# Fitting a helical minibinder to a bacterial thioesterase

An arginine, flanked by a second arginine and a proline, marks one loop of the binding site on this bacterial thioesterase. The site also includes a serine- and threonine-containing loop and several strands bearing valines. The binder was a helical protein of 66 residues.

Target sequence: MTYSQQFATRWADNDIYGHLNNTIYYAAMDTTINTWLIGEAGFNPITSDPIAYCVSSSCNWVASGAFPDTLRVELGVGRLGTSSITWKLAILRDADDTLLANGEFVHVFVDRANRRPVPIPDALRTQIAADLSS

Starting binder: SEEAVREEERFLRDDAVEFRDLANDGAVQADLARELFRMAVDGYPEIFSREFLDRQYAALDEGQNR

Predicted structure:
């Protein structure tokens, strides 16, 4: 079971070459992770403790997207650790299912005040296993 | 308590391996992996033996491209 959402592109998202700026792919992935955390897992980025600290992100491009494409971002979990999560993402052109990019984000859960790595909350671990594993 | 120390030792052991694996997979740099582990230890450094900590740092460094 995986999660997906659409991400609309804008005129200004194209670079001078007529393709989506690479940063748009990162924004789409980051937004999708956080939309799932907030909307599906009940995470509140203002008040929750511990918080997810991003320690790495990467993107490998396979094909070019462009405005006015609508992107479909698919979210899964690659590794679910004790204090860290590796998120796996795919970005497709929604209209024709063309794969545009694959990405990876690594979060470490940390204490909000002192940023000490701490265990992923049990409720969140259960939600990830139920919704995003497989 | 002794139970609390054993619990924290299990957590640190898991974190050391976890951060090692992130570094070996190229997801984080080795220096960041070591810093993340140091941050996990810093709350309670005085309750762990030097030998325990040395073993965890060794495990963290295992397989790292040098």
């Amino acid at each position: 079971m995986t999660y997906s959402q659409q991400f609309a592109t804008r005129w200004a998202d194209n670079d001078i070459y007529g393709h989506l700026n690479n940063t748009i792919y990162y924004a789409a992935m980051d937004t999708t992770i956080n939309t799932w955390l907030i909307g599906e897992a009940g995470f509140n980025p203002i008040t929750s403790d511990p918080i997810a600290y991003c320690v790495s992100s990467s993107c490998n491009w396979v094909a070019s997207g462009a405005f006015p494409d609508t992107l479909r971002v698919e979210l899964g979990v690659g590794r679910l650790g004790t204090s860290s999560i590796t998120w796996k993402l795919a970005i497709l052109r929604d209209a024709d299912d063309t794969l545009l990019a694959n990405g990876e984000f690594v979060h470490v859960f940390v204490d909000r005040a002192n940023r000490r790595p701490v265990p992923i909350p049990d409720a969140l671990r259960t939600q990830i296993a139920a919704d995003l594993s497989s | 308590s002794e139970e609390a120390v054993r619990e924290e030792e299990r957590f640190l052991r898991d974190d050391a391996v976890e951060f090692r694996d992130l570094a070996n997979d190229g997801a984080v740099q080795a220096d960041l992996a070591r810093e993340l582990f140091r941050m996990a230890v810093d709350g309670y450094p005085e309750i762990f033996s030097r030998e325990f900590l040395d073993r965890q740092y060794a495990a963290l460094d295992e397989g790292q491209n040098r």

All structures and binding outcomes described here were computed, and none was measured. Each step made one or two substitutions in the current lead, the best binder up to that point.

## Facing the arginine loop and the strands

The first step, M39W in helix 2, lowered predicted affinity. The binder's Met39 had rested against the target's Arg115 and Pro117. A rigid indole may have suited that surface less well than flexible methionine, but the variant could not be placed reliably on the target.

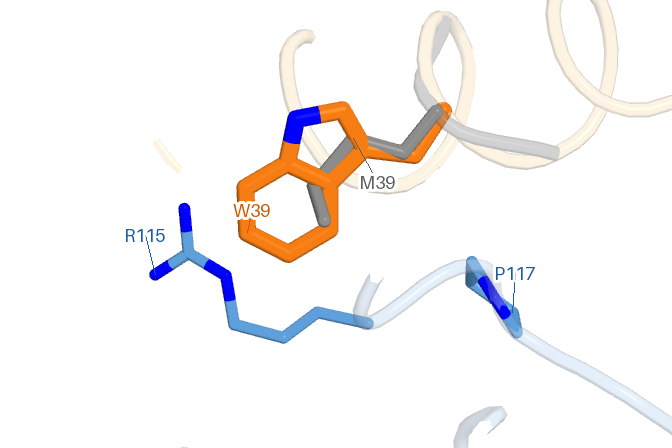
M39W is shown near the target's Arg115 and Pro117, with the old side chain gray, the new one orange and target residues blue. Each close-up shows one of several predicted models, with close polar atoms joined by dashes; the description keeps to bonds found in a majority of the models.

E8G with M39L was inferior by the score. Glycine removed the carboxylate through which Glu8, in the binder's helix 1, had paired with the target's Arg116, while leucine put a shorter, branched chain at position 39. The binding geometry was uncertain, and neither substitution could be blamed alone.

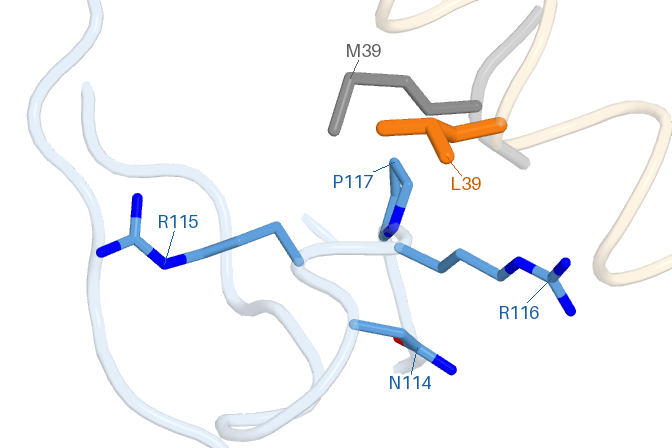
M39L appears beside the target loop from Asn114 to Pro117.

Predicted affinity was lower with L22P, in helix 1. The binder's Leu22 had lain against Arg79 and Val106 on the target's strands. Proline lacks the amide hydrogen used in helical hydrogen bonds, so it may have distorted the helix, although there was no dependable model to check.

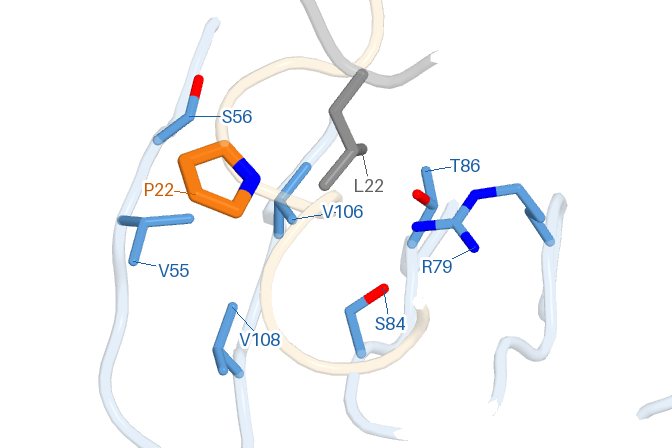
L22P is overlaid on the earlier design's pose, near target residues including Arg79, Val106 and Val108.

Combining E8L with L22W gave a design that was inferior by the score. Leucine could not keep the salt bridge to the target's Arg116, and tryptophan may have been too bulky beside its Arg79 and Val106. The new contacts were unresolved, as was each substitution's share of the loss.

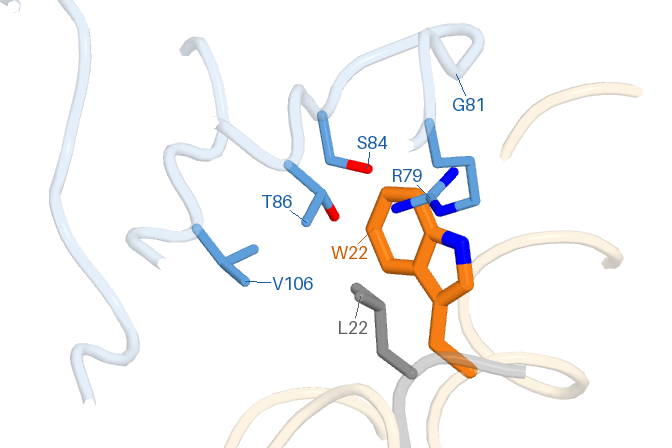
L22W is superimposed on the earlier design's pose beside the target's Arg79, Thr86 and Val106.

D14G together with M39Y lowered predicted affinity. In the binder, Asp14 of helix 1 had only grazed the target's Thr82, whereas Met39 had lain along the arginine loop. Either a looser helix or an ill-fitting ring could have been responsible, but no trustworthy complex emerged. The starting design remained the current lead.

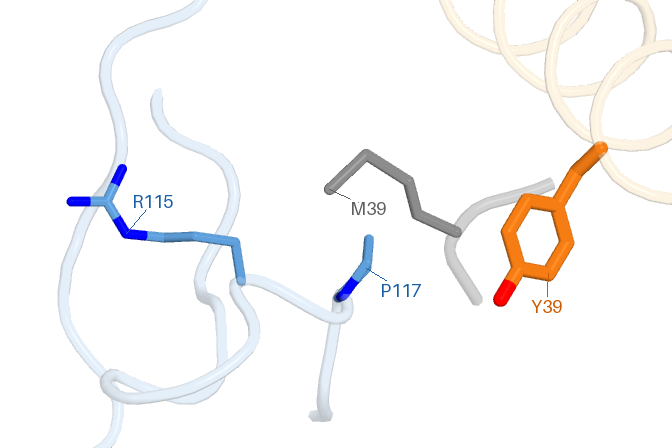
M39Y is laid onto the earlier design's pose with the target's Arg115 and Pro117.

V28M, in the loop between the first two helices, was superior by the score. Valine had scarcely reached the target's Val55 and Ser56, while the longer methionine settled against Val55. Elsewhere, the binder's Phe19 gained contact with the target's Val108, and binder Leu36 with target Tyr53 and Pro117. The target's Arg116 lost a backbone hydrogen bond with binder Ala40 and its contact with binder Tyr44. Broader nonpolar packing plausibly outweighed those losses, and V28M was carried forward.

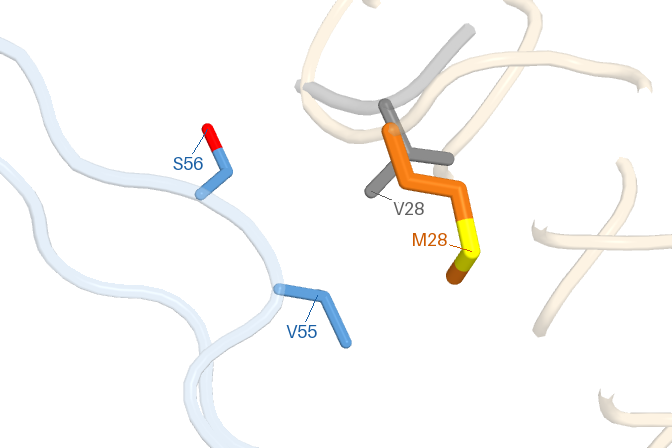
V28M is shown with the target's Val55 and Ser56.

## Around the target's Pro117 and Arg79

D21G paired with A40D made predicted affinity far lower. Asp21, in the binder's helix 1, had only brushed the target's Arg79, while Ala40 in helix 2 had sat against the target's Pro117. A carboxylate beside that nonpolar ring could be costly, and glycine could weaken the helix. The variant's placement was uncertain, and the two effects were not separated.

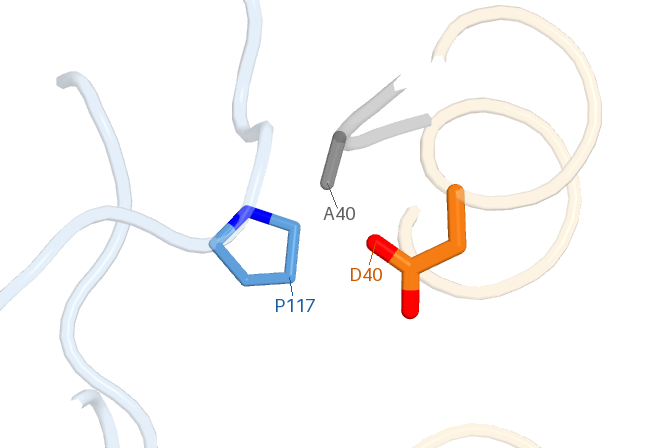
A40D appears next to the target's Pro117.

D15L, in helix 1, was far superior by the score. Aspartate had formed a hydrogen bond to the target's Ser83, whereas leucine made only glancing contact with Ser83 and Pro117. Meanwhile the target's Arg79 gained a salt bridge with the binder's Asp25 and lost contact with the binder's Glu18.

Leucine's own contacts hardly explained so large a gain. The new salt bridge may have helped, and stripping water from the charged Asp15 may have cost more than its hydrogen bond repaid. D15L joined V28M in the current lead.

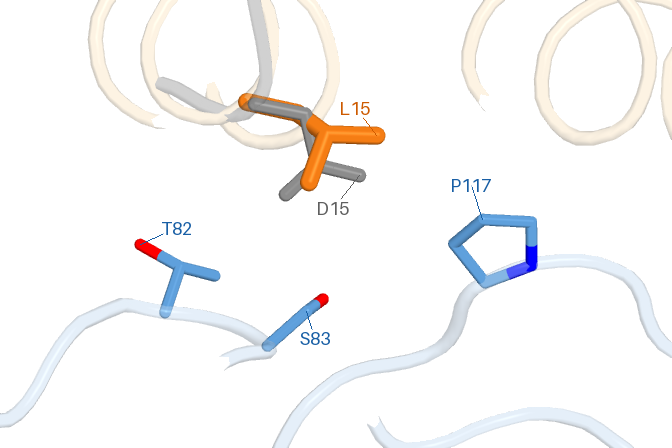
D15L is drawn among the target's Thr82, Ser83 and Pro117.

With A40E, predicted affinity was far lower. Alanine had fitted against the target's Pro117, but glutamate only skimmed that residue and Arg116. The binder's Leu36 lost the target's Pro117 and binder Met39 lost its packing against target Arg116, although binder Leu15 gained contact with the proline. Both designs with an acid at position 40 fared badly, suggesting that this spot favored a small nonpolar group despite the nearby arginines.

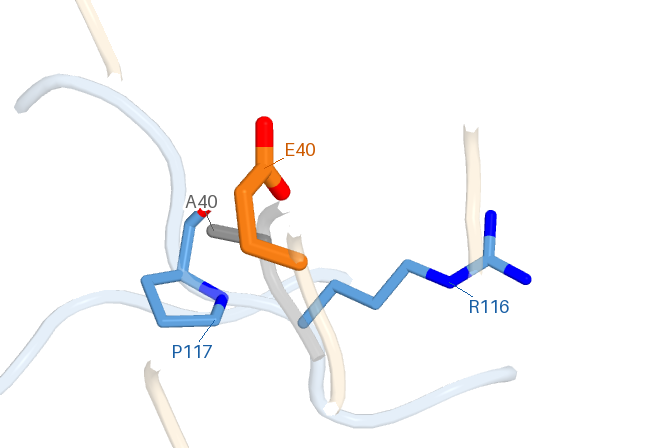
A40E is shown beside the target's Arg116 and Pro117.

D25E, in helix 1, was about level by the score. Glutamate preserved the salt bridge to the target's Arg79, while the binder's Leu22 lost contact with that arginine. The charge pair apparently tolerated either chain length, and the current lead kept Asp25.

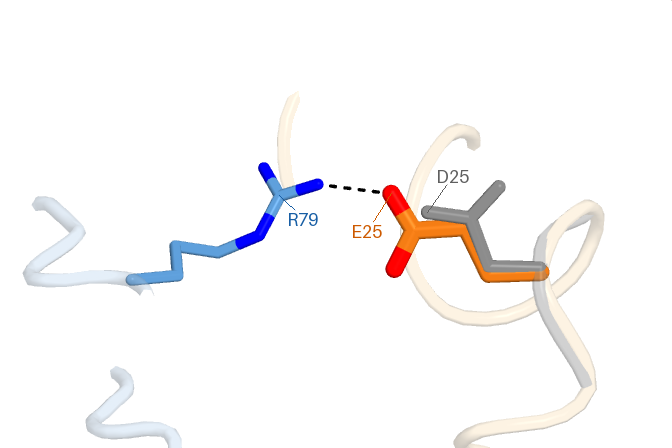
D25E appears with the target's Arg79.

## The two target loops and the strand at Ser56

E18G, in helix 1, was far inferior by the score. The binder's Glu18 had nestled against the target's Gly81 and Thr82, forming hydrogen bonds to the backbone of Thr82, Ser83 and Ser84 and to the Ser84 side chain. Consecutive backbone amides can cradle a carboxylate, and glycine offered them nothing comparable. That loss probably explained why no convincing bound arrangement was found.

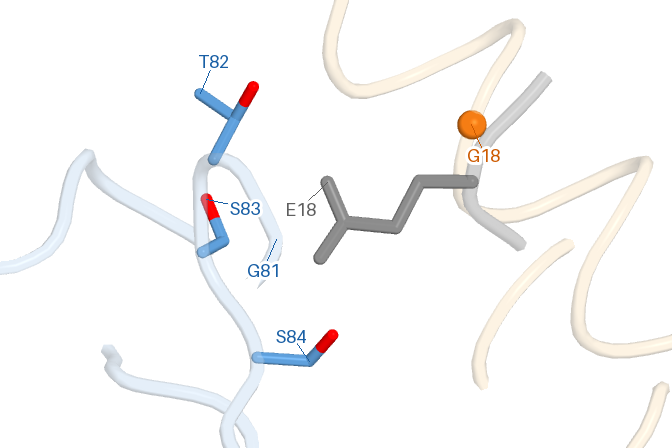
E18G is overlaid on the earlier design's pose at the target's Gly81 through Ser84.

M39W, now made in the lead carrying V28M and D15L, gave lower predicted affinity. Like methionine in this background, tryptophan lay against the target's Arg115 and Arg116 and made a backbone hydrogen bond to Arg116. The binder's Leu15 gained the target's Pro117, but binder Leu22 lost target Val106. The larger ring may therefore have shifted the binder's seating even though its local contacts survived.

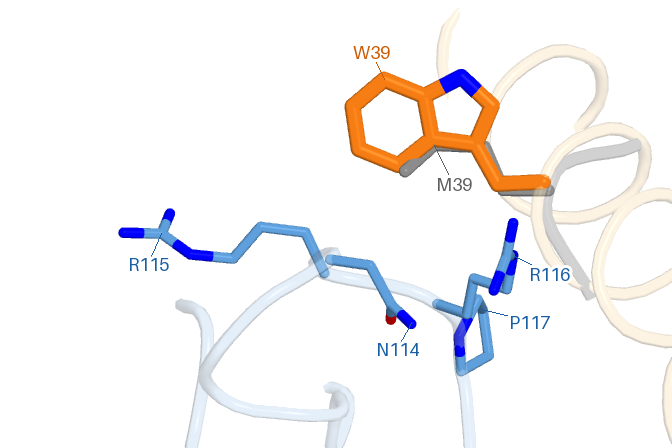
M39W is shown along the target's Asn114, Arg115, Arg116 and Pro117.

The next step, G43Y in helix 2, was far inferior by the score. The binder's Gly43 had been just within reach of the target's Arg116. Tyrosine may have crowded that loop or disfavored a backbone shape open to glycine, but the modelled complex was too uncertain to tell.

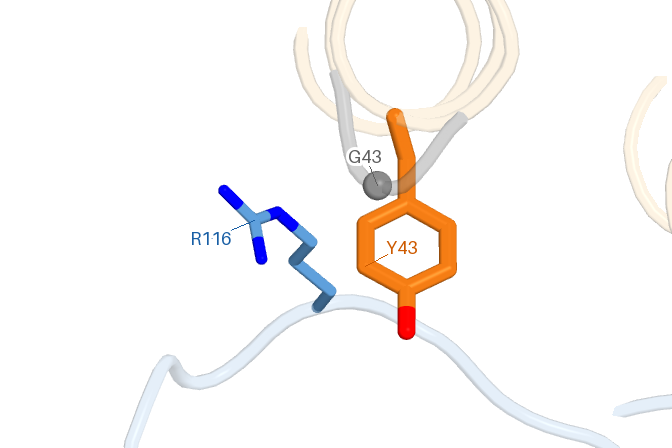
G43Y is superimposed on the earlier design's pose near the target's Arg116.

A27M, in the binder's loop after helix 1, left predicted affinity essentially unchanged. Methionine kept alanine's backbone hydrogen bond to the target's Ser56 and also reached its Glu104 and Val106. The added contacts brought no clear benefit, and the substitution was not kept.

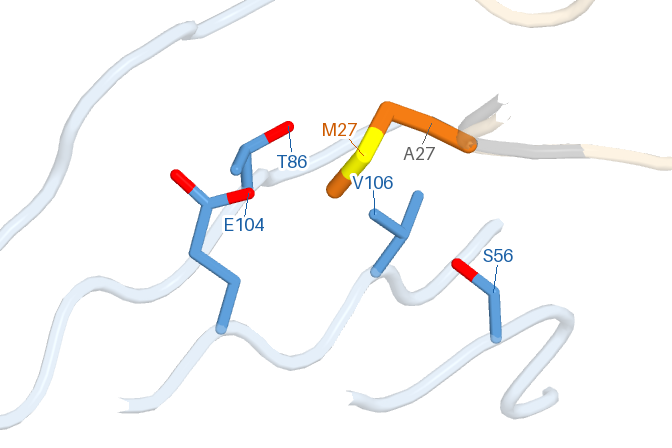
A27M appears among the target's Ser56, Thr86, Glu104 and Val106.

Predicted affinity was far lower after E18K. Lysine replaced the hydrogen-bond acceptor facing the target's Thr82, Ser83 and Ser84 with a positively charged donor, and the binder's position became unreliable. Taken with E18G, this suggested that the loop needed the carboxylate and that a long side chain alone would not do.

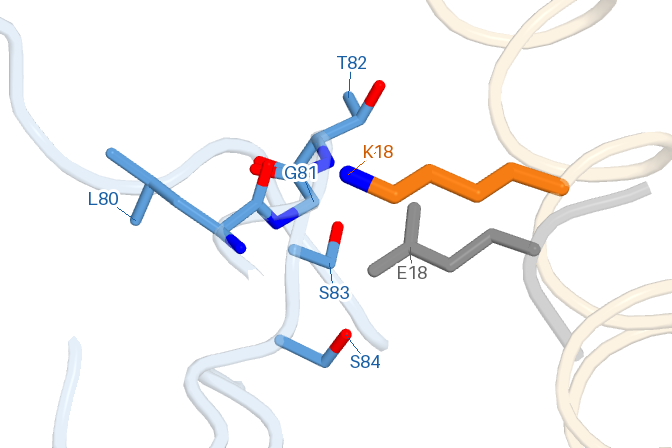
E18K is laid onto the earlier design's pose beside the target's Leu80 through Ser84.

A27L was comparable to the current lead by the score. Leucine retained the backbone hydrogen bond to the target's Ser56 and added contact with its Val106. Since alanine, methionine and leucine performed alike, position 27 probably contributed mainly through its backbone. Ala27 stayed.

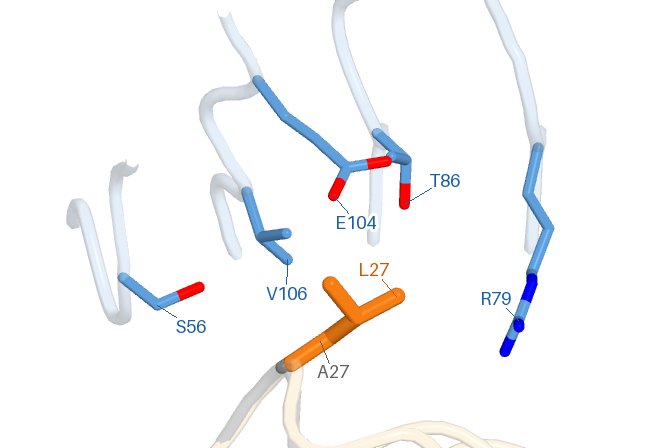
A27L is drawn with target residues including Ser56, Glu104 and Val106.

## Across the binder's helices

E8G combined with A59V gave higher predicted affinity. By this stage the binder's Glu8 no longer held its original salt bridge, and neither position 8 nor position 59, in helix 3, touched the target consistently before or after the change. The contacts did not explain the gain, and neither substitution could be credited alone. Both entered the current lead.

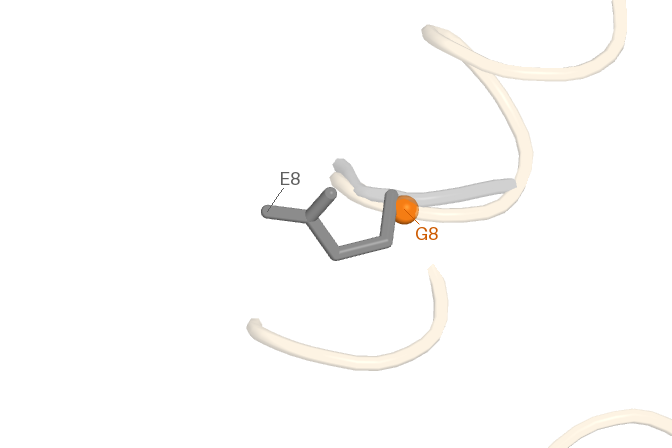
E8G is shown with no target residue close enough to be drawn.

E18Y with M39S was far inferior by the score. Tyrosine removed the carboxylate that had engaged the target's Thr82 through Ser84, and serine removed most of the side chain that had lain against its Arg115 and Arg116. No reliable complex was obtained. The earlier single substitutions made the loss of Glu18 a likely contributor, though its share was not isolated here.

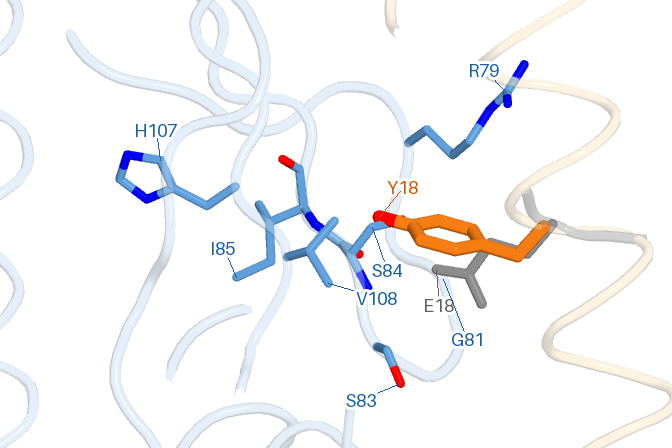
E18Y is overlaid on the earlier design's pose near target residues including Gly81, Ser83 and Ser84.

## The interface as a whole

The best design of the series carried E8G, D15L, V28M and A59V. Its predicted affinity was far higher than that of the start, and its interface was modelled with confidence.

Final binder: SEEAVREGERFLRDLAVEFRDLANDGAMQADLARELFRMAVDGYPEIFSREFLDRQYAVLDEGQNR

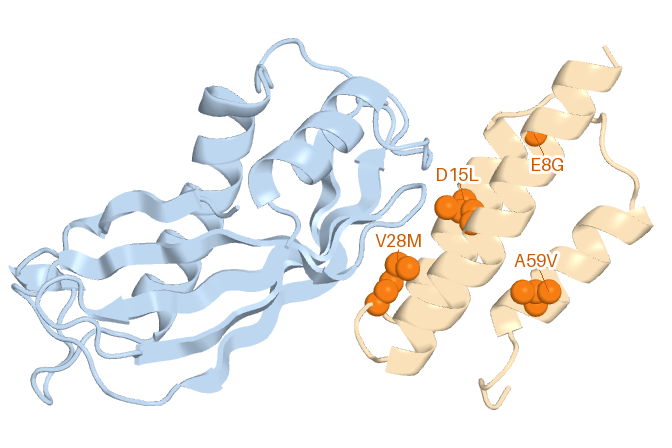
The whole final complex is shown with the target pale blue, the binder pale orange and the side chains that differ from the start as orange spheres.

The predictions favored a polar anchor supported by nonpolar packing. The anchor was the binder's Glu18, hydrogen-bonded to the target's Thr82, Ser83 and Ser84. Either acidic residue at binder position 25 could pair with the target's Arg79, and position 27 bonded to the target's Ser56 through its backbone with every side chain tried.

Around these polar contacts, the predictions preferred leucine to aspartate at binder position 15, and methionine to valine at position 28, where it joined binder Leu32 on the target's Val55. They also favored the binder's Leu22 beside target Arg79, flexible Met39 along target Arg115 and Arg116, and small Ala40 against target Pro117. The binder's Phe11, Phe19 and Leu36 completed the nonpolar face but were never varied.

The changes to avoid, by these predictions, were replacing Glu18, putting an acid at position 40, placing bulky aromatic rings at 39 or 43, and introducing proline into the helix at 22.